Target, a MarR family EPS-associated transcriptional regulator from Gammaproteobacteria: MSDERRYRLLKLLCEQPQASQRQLSQALGISVGSLNYAVNALIDRGWVKANNFRNSRNKLAYAYLLTPSGIDAKARIAVRFLKRKMDEYEALEQEIAQLKAEVAEMNDRPSVNAHPPTDAARDDLSKTDAS

Starting nanobody, numbered sequentially along its chain: QVQLVESGGGLVQAGASLRLSCAASGSLLSGIFATVGWYRQAPGKQRELVAAILFRAGNTNYADSVKGRFTISRDRAKNMVYLQMNSLKPEDTAVYYCNFGLQDGGYSYESWGQGTQVTVSS

Predicted complex (target, then binder):
Amino acid sequence: MSDERRYRLLKLLCEQPQASQRQLSQALGISVGSLNYAVNALIDRGWVKANNFRNSRNKLAYAYLLTPSGIDAKARIAVRFLKRKMDEYEALEQEIAQLKAEVAEMNDRPSVNAHPPTDAARDDLSKTDAS
Amino acid sequence: QVQLVESGGGLVQAGASLRLSCAASGSLLSGIFATVGWYRQAPGKQRELVAAILFRAGNTNYADSVKGRFTISRDRAKNMVYLQMNSLKPEDTAVYYCNFGLQDGGYSYESWGQGTQVTVSS
Repeated sequence: MSDERRYRLLKLLCEQPQASQRQLSQALGISVGSLNYAVNALIDRGWVKANNFRNSRNKLAYAYLLTPSGIDAKARIAVRFLKRKMDEYEALEQEIAQLKAEVAEMNDRPSVNAHPPTDAARDDLSKTDAS
Repeated sequence: QVQLVESGGGLVQAGASLRLSCAASGSLLSGIFATVGWYRQAPGKQRELVAAILFRAGNTNYADSVKGRFTISRDRAKNMVYLQMNSLKPEDTAVYYCNFGLQDGGYSYESWGQGTQVTVSS
């Protein structure tokens, strides 16, 4: 299970402690079987446990909640997921800068039918410092 | 679909112990709200909950009449549920049924074993 999906599941359990299996699987866009596998893995790691409680009609029910270890794991996973997204953003910025340079080179290459053009040099005319 | 097979019943003296076993099978046991439990029915009485366990997470519930004397447990690897019955009393005499339940919003499934007789003589 990816860090993104694991984080979203832990977050949903925090936010919707009384959600059903069906509600959780729908919110994550996964099958009930995949959800059961994921939650059981979190239980086995000690990150999630079931608590007995009395609902508004004073009847016994169950809710899945994060343990202290699960809260810590959620935080570490969130940081790791954020760092990966920031790295992806930086990589995308570099790709865009490279494409801008390539497009600028195409626009700076004159097309002359009588003579082959001479490349003056690659110009990276980028105003990358605009706030 | 869940199939349940009970074993371990018998005739014992008051104060003795018995251990009931329930072998469960079926894919629904993987559900996070899948519950396995023991119910009992004495002659002329309604079937009543004795103990239940949330199969994956392990949370338990007990009828007041058996708290401190009975212990429910499970083995997730073998798909087994056990009821350890200590300090048995004549009023514990009943047919004991293993039960599987899964309640999940609008979805509900229940299955029962055939039952095993427990008789406690004074």

All structures and binding effects here are computed predictions that experiments would need to confirm.

## Variant 1: S30T/A57G

Relative to the starting parent, S30T/A57G is predicted to strongly disfavor complex formation. In the parent, Ser30 in CDR1 hydrogen-bonds through its backbone to target Asn40, and Ala57 in CDR2 packs against target Tyr64. The variant has no reliable pose, and neither mutation can be blamed individually.

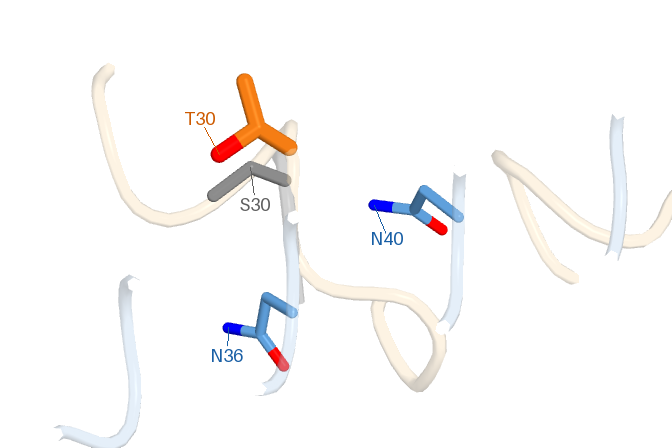
S30T overlaid on the parent's pose near Asn36 and Asn40, with the old side chain gray, the new one orange and target residues blue. The close-ups each come from a single predicted structure, whose polar contacts are dashed; the text counts only contacts that most of the models share.

## Variant 2: D104E

Introducing D104E sharply decreases predicted affinity. Asp104 in CDR3 packs against target Gln21 and hydrogen-bonds to it and to the neighboring Arg22 backbone. Glutamate keeps the charge but yields no dependable pose, suggesting that its extra methylene carries the carboxylate too far.

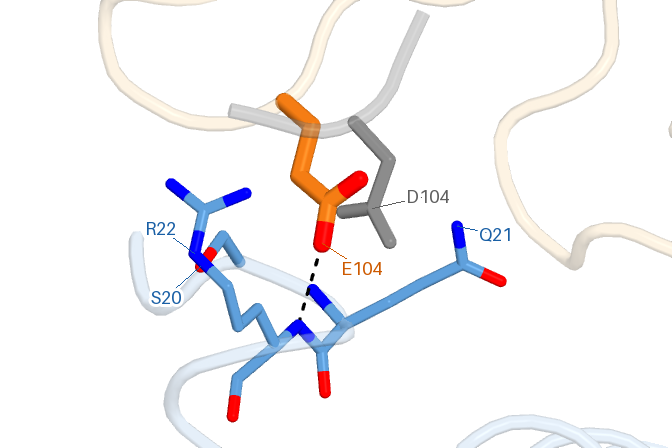
D104E beside target Ser20, Gln21 and Arg22.

## Variant 3: R56L

The binder bearing R56L outperforms the parent in the predictions. Arg56 in CDR2 packs only against target Asn40, whereas leucine reaches Asn36, Val39, Asn40 and Tyr64. A compact hydrophobic side chain probably suits this partly nonpolar patch better than a long, charged one.

Binder Ile32 also gains contact with target Leu35, Ser30 switches its backbone hydrogen bond to target Asn36, and framework Arg76 loses its salt bridge to target Asp44. R56L becomes the parent.

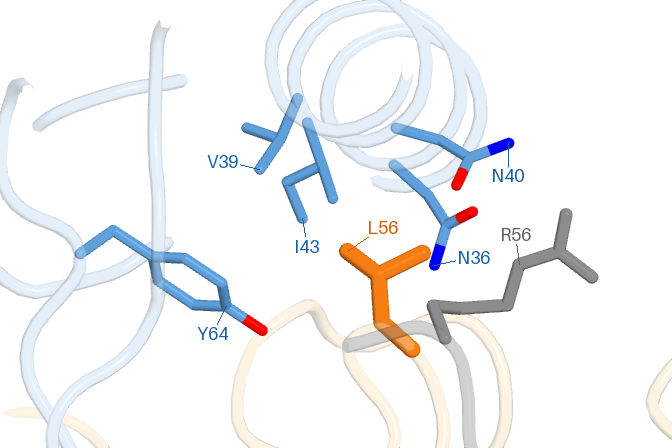
R56L with target Asn36, Val39, Asn40, Ile43 and Tyr64.

## Variant 4: D104I

D104I is expected to hurt binding badly. The parent's Asp104 still touches target Gln21 and hydrogen-bonds to its backbone. Isoleucine has no polar group to offer, which may explain why no credible complex emerges.

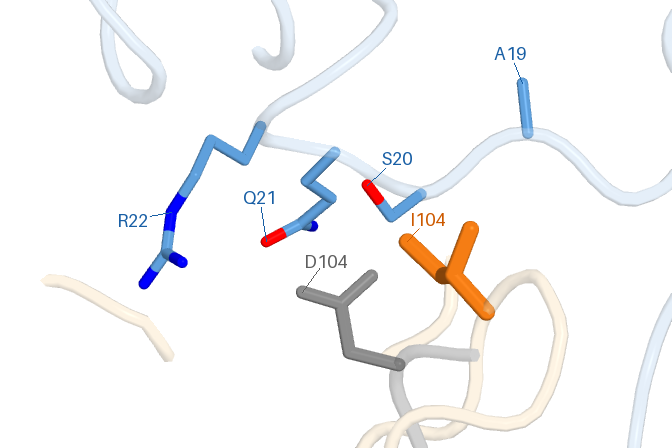
D104I near target Ala19, Ser20, Gln21 and Arg22.

## Variant 5: A57L

Set against the parent, the A57L variant is a much weaker predicted binder. Ala57 now only grazes target Ile43, Ala50 and Tyr64. Light contact need not mean spare room: leucine gives no trustworthy pose, perhaps because it crowds these neighbors.

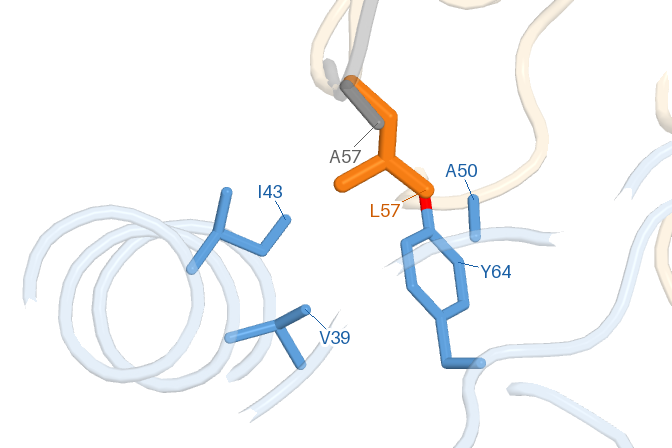
A57L overlaid on the parent's pose, with target Val39, Ile43, Ala50 and Tyr64.

## Variant 6: A57P

With A57P, the modelled binder holds the target far less firmly. Its pose is too uncertain to show what replaces alanine's light contacts. Proline restricts the backbone and removes its amide hydrogen, so this CDR2 position may be sensitive to loop shape as well as bulk.

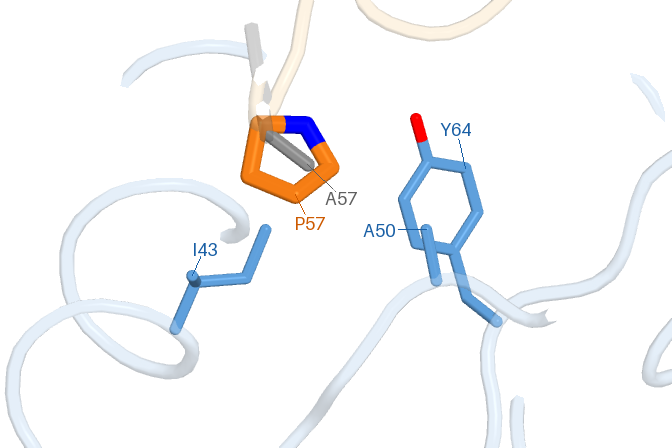
A57P near target Ile43, Ala50 and Tyr64.

## Variant 7: G105S

Compared with the parent, G105S strongly disfavors the computed complex. Glycine and serine at this CDR3 position both just brush target Ser20, and binder Asp104 even gains packing there. The contacts do not explain the loss, though the loop may need glycine's conformational freedom.

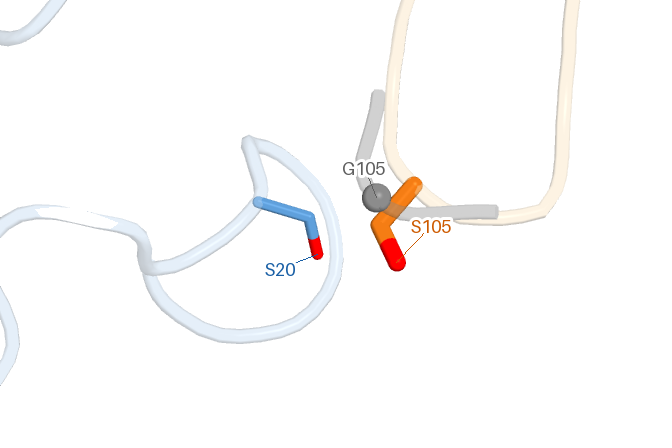
G105S beside target Ser20.

## Variant 8: L54M/N59F

Introducing L54M/N59F greatly lowers predicted affinity. In CDR2, Leu54 packs against target Tyr62 and Tyr64, while Asn59 touches target Ala50 and Tyr62 and hydrogen-bonds to target Asn52 and the Ala50 backbone. Phenylalanine cannot supply those side-chain bonds, but with two mutations and no reliable pose, the cause remains open.

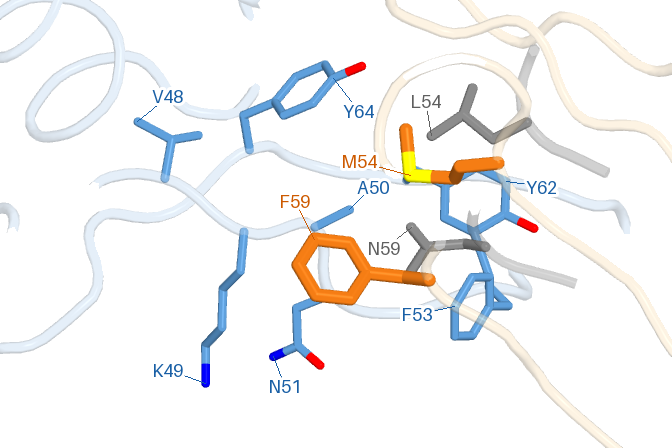
L54M/N59F near target Ala50, Phe53, Tyr62 and Tyr64.

## Variant 9: S108D

The binder bearing S108D is predicted to surpass the parent. Neither serine nor aspartate at this CDR3 position makes a persistent target contact. Nearby, binder Tyr107 gains packing against target Arg22, while Asp104 loses its hydrogen bond to the target's Gln21 backbone. The benefit may be indirect, through loop shape or attraction to basic target residues. S108D joins R56L in the parent.

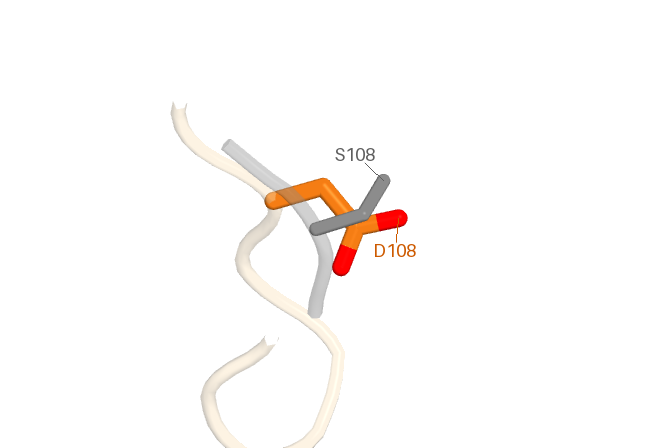
S108D, with no target residue close enough to draw.

## Variant 10: I32V/T35E

I32V/T35E looks very damaging to predicted binding. Ile32 in CDR1 nestles among target Gln21, Leu35, Asn36, Val39 and Tyr64, and its backbone hydrogen-bonds to Gln21 and Tyr64. Binder Thr35 rests against target Tyr62. Valine could underfill the first site, or glutamate could bring an unwelcome charge to the second. No dependable pose emerges, and the effects cannot be separated.

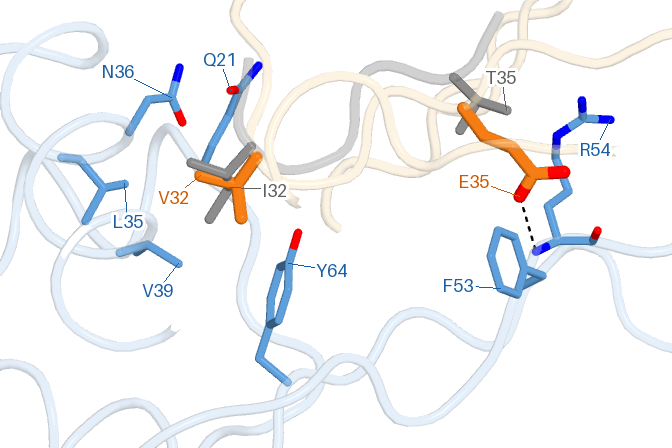
I32V/T35E with target residues including Gln21, Leu35, Asn36, Val39 and Tyr64.

## Variant 11: L102V

The L102V variant is expected to bind far more weakly than the parent. Leu102 in CDR3 only skims target Gln21. Valine makes no lasting contact, and binder Leu54 loses its packing against target Tyr64. These small changes hardly account for the drop, so leucine may help support the binding loops.

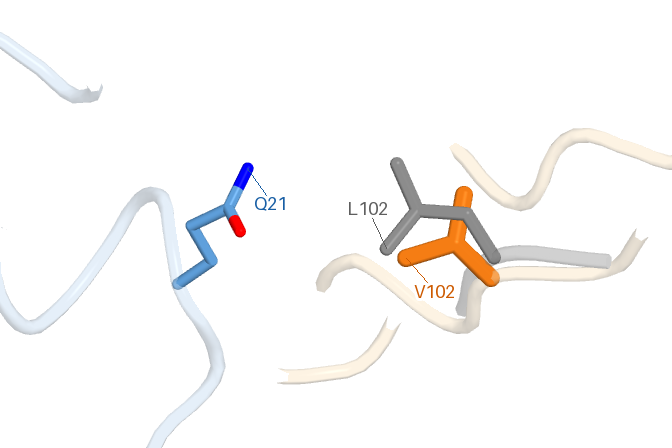
L102V near target Gln21.

## Variant 12: D104Y

With D104Y, the binder's predicted grip is much looser. In the current parent, Asp104 packs against target Gln21 and Arg22, forming hydrogen bonds and a salt bridge with the latter. Tyrosine, like glutamate and isoleucine, gives no credible pose. Together, these variants suggest that the site favors a short, acidic side chain.

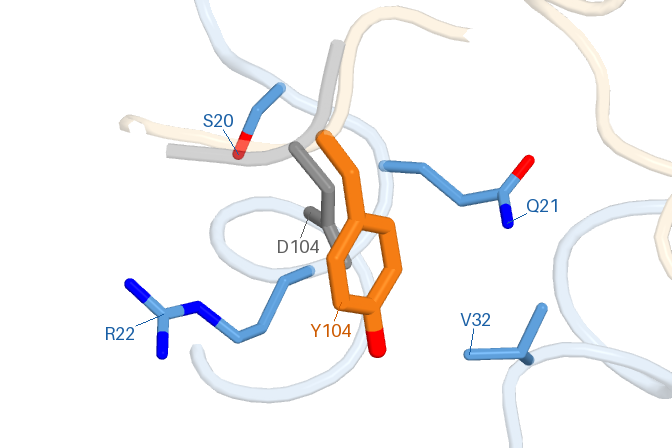
D104Y near target Ser20, Gln21, Arg22 and Val32.

## Variant 13: L54I

Relative to the parent, L54I is predicted to disfavor complex formation. Leucine packs against target Tyr62 and Tyr64, while isoleucine trades Tyr64 for Phe53. Binder Thr35 loses contact with target Tyr62, and Asn59 loses its Ala50 packing and its bond to target Asn52.

New hydrogen bonds from binder Phe33 and Ala34 to target Tyr62, and from Gln103 to target Leu60, evidently do not compensate. Branching nearer the backbone may shift how the binder sits.

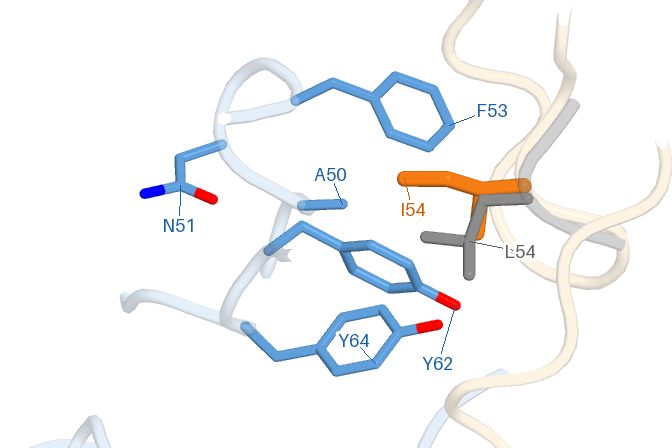
L54I with target Ala50, Asn51, Phe53, Tyr62 and Tyr64.

## Variant 14: L102G/Y107G

Introducing L102G/Y107G markedly reduces computed affinity. Leu102's slight contact with target Gln21 and Tyr107's packing against target Arg22 both vanish, as does the salt bridge from binder Asp104 to Arg22. Binder Gln103 gains contacts with target Ala61 and Tyr62. The added glycines may loosen CDR3, though their separate contributions are unknown.

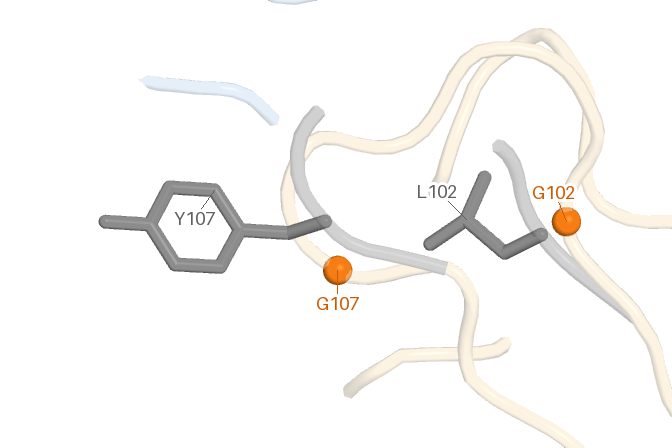
L102G/Y107G with the parent overlaid on the new pose and no target residue close enough to draw.

## Variant 15: G31N/A52N

The binder bearing G31N/A52N does better than the parent in the predictions. In CDR1, Gly31 grazes target Gln21, Val32 and Asn36, whereas asparagine packs against Gln21. In CDR2, Ala52 has no steady contact, and its replacement lightly touches target Leu60 and Tyr62.

Binder Gln103 gains packing against target Lys59 and Ala61, as does Asp104 against Ser20. Ile32 loses its Gln21 packing, Leu56 its Asn36 packing, and Asn59 its bond to target Asn52. The asparagines may fill out the interface edges, but neither can be credited alone. Both pass into the parent.

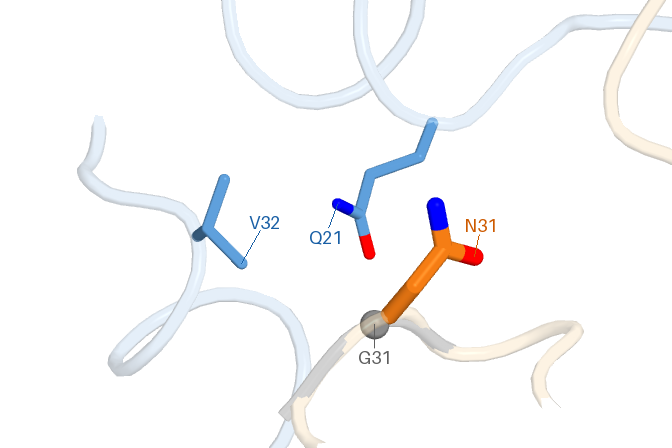
G31N beside target Gln21 and Val32.

## Variant 16: D108Y

D108Y appears roughly neutral for predicted binding. In this parent, Asp108 forms a salt bridge with target Arg57, which tyrosine exchanges for packing against Arg57 and Lys59. Binder Glu110 gains a salt bridge to Lys59, and binder Asn52 engages target Leu60 and Tyr62 more closely.

Meanwhile, binder Phe33 loses contact with Tyr62, Gln103 with Lys59, and Arg76 its hydrogen bond to target Asn40. The changes seem to balance, and the parent keeps Asp108.

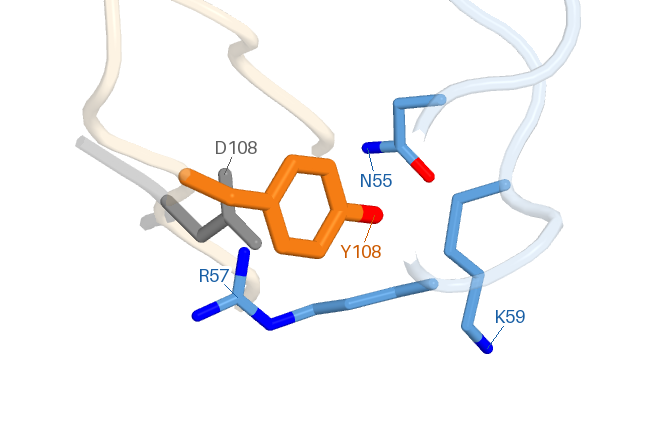
D108Y with target Asn55, Arg57 and Lys59.

## Variant 17: I32G

Against the parent, the I32G variant is a far weaker predicted binder, with no reliable pose. Glycine removes the side chain that packs among target Leu35, Asn36, Val39 and Tyr64. It could in principle keep the backbone hydrogen bonds, so lost hydrophobic filling or added flexibility is the likelier cause.

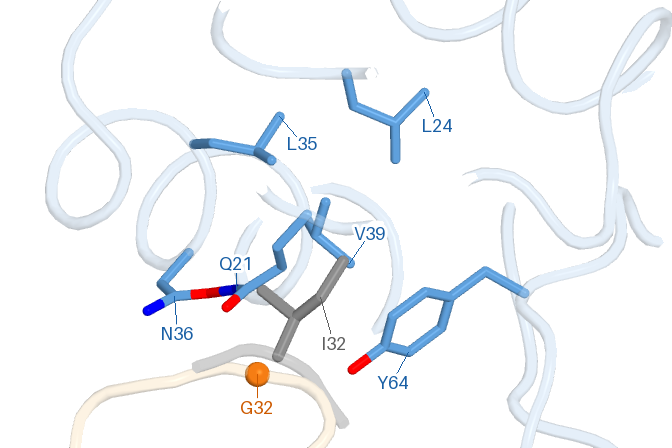
I32G with target Gln21, Leu24, Leu35, Asn36, Val39 and Tyr64.

## What the predictions favor

The best design carries G31N/A52N/R56L/S108D. It has a confidently modelled interface and far better predicted binding than the starting nanobody.

Final sequence: QVQLVESGGGLVQAGASLRLSCAASGSLLSNIFATVGWYRQAPGKQRELVANILFLAGNTNYADSVKGRFTISRDRAKNMVYLQMNSLKPEDTAVYYCNFGLQDGGYDYESWGQGTQVTVSS

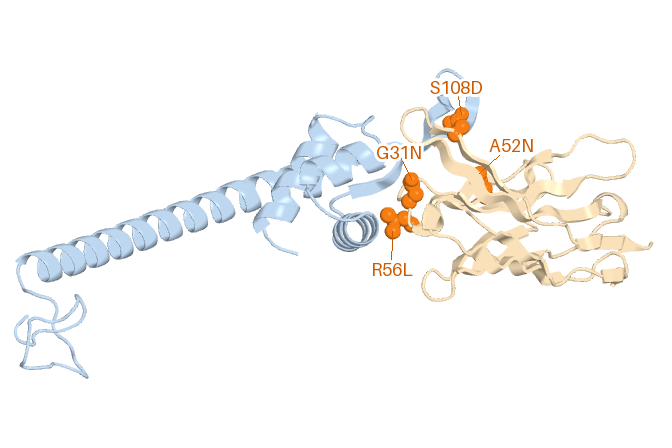
The final complex, with the target pale blue, the binder pale orange and the mutated side chains as orange spheres.

The predictions favor hydrophobic coverage of the target's Leu35, Val39, Ile43, Tyr62 and Tyr64. Binder Ile32 and Leu56 meet the helix, while Phe33 and Leu54 meet the tyrosines. Shape matters as well, since leucine is preferred to isoleucine at position 54.

Around this core, the models favor polar partners: Asp104 at target Ser20 and Gln21, Asn59 at the Ala50 backbone, and the asparagines at 31 and 52, tested only together. Position 108 accepts either aspartate or tyrosine beside target Arg57.

They disfavor removing the Ile32 side chain, placing leucine or proline at 57, and replacing Asp104 with a longer or uncharged residue. Leu102 and Gly105 are also best kept, although both make little contact with the target.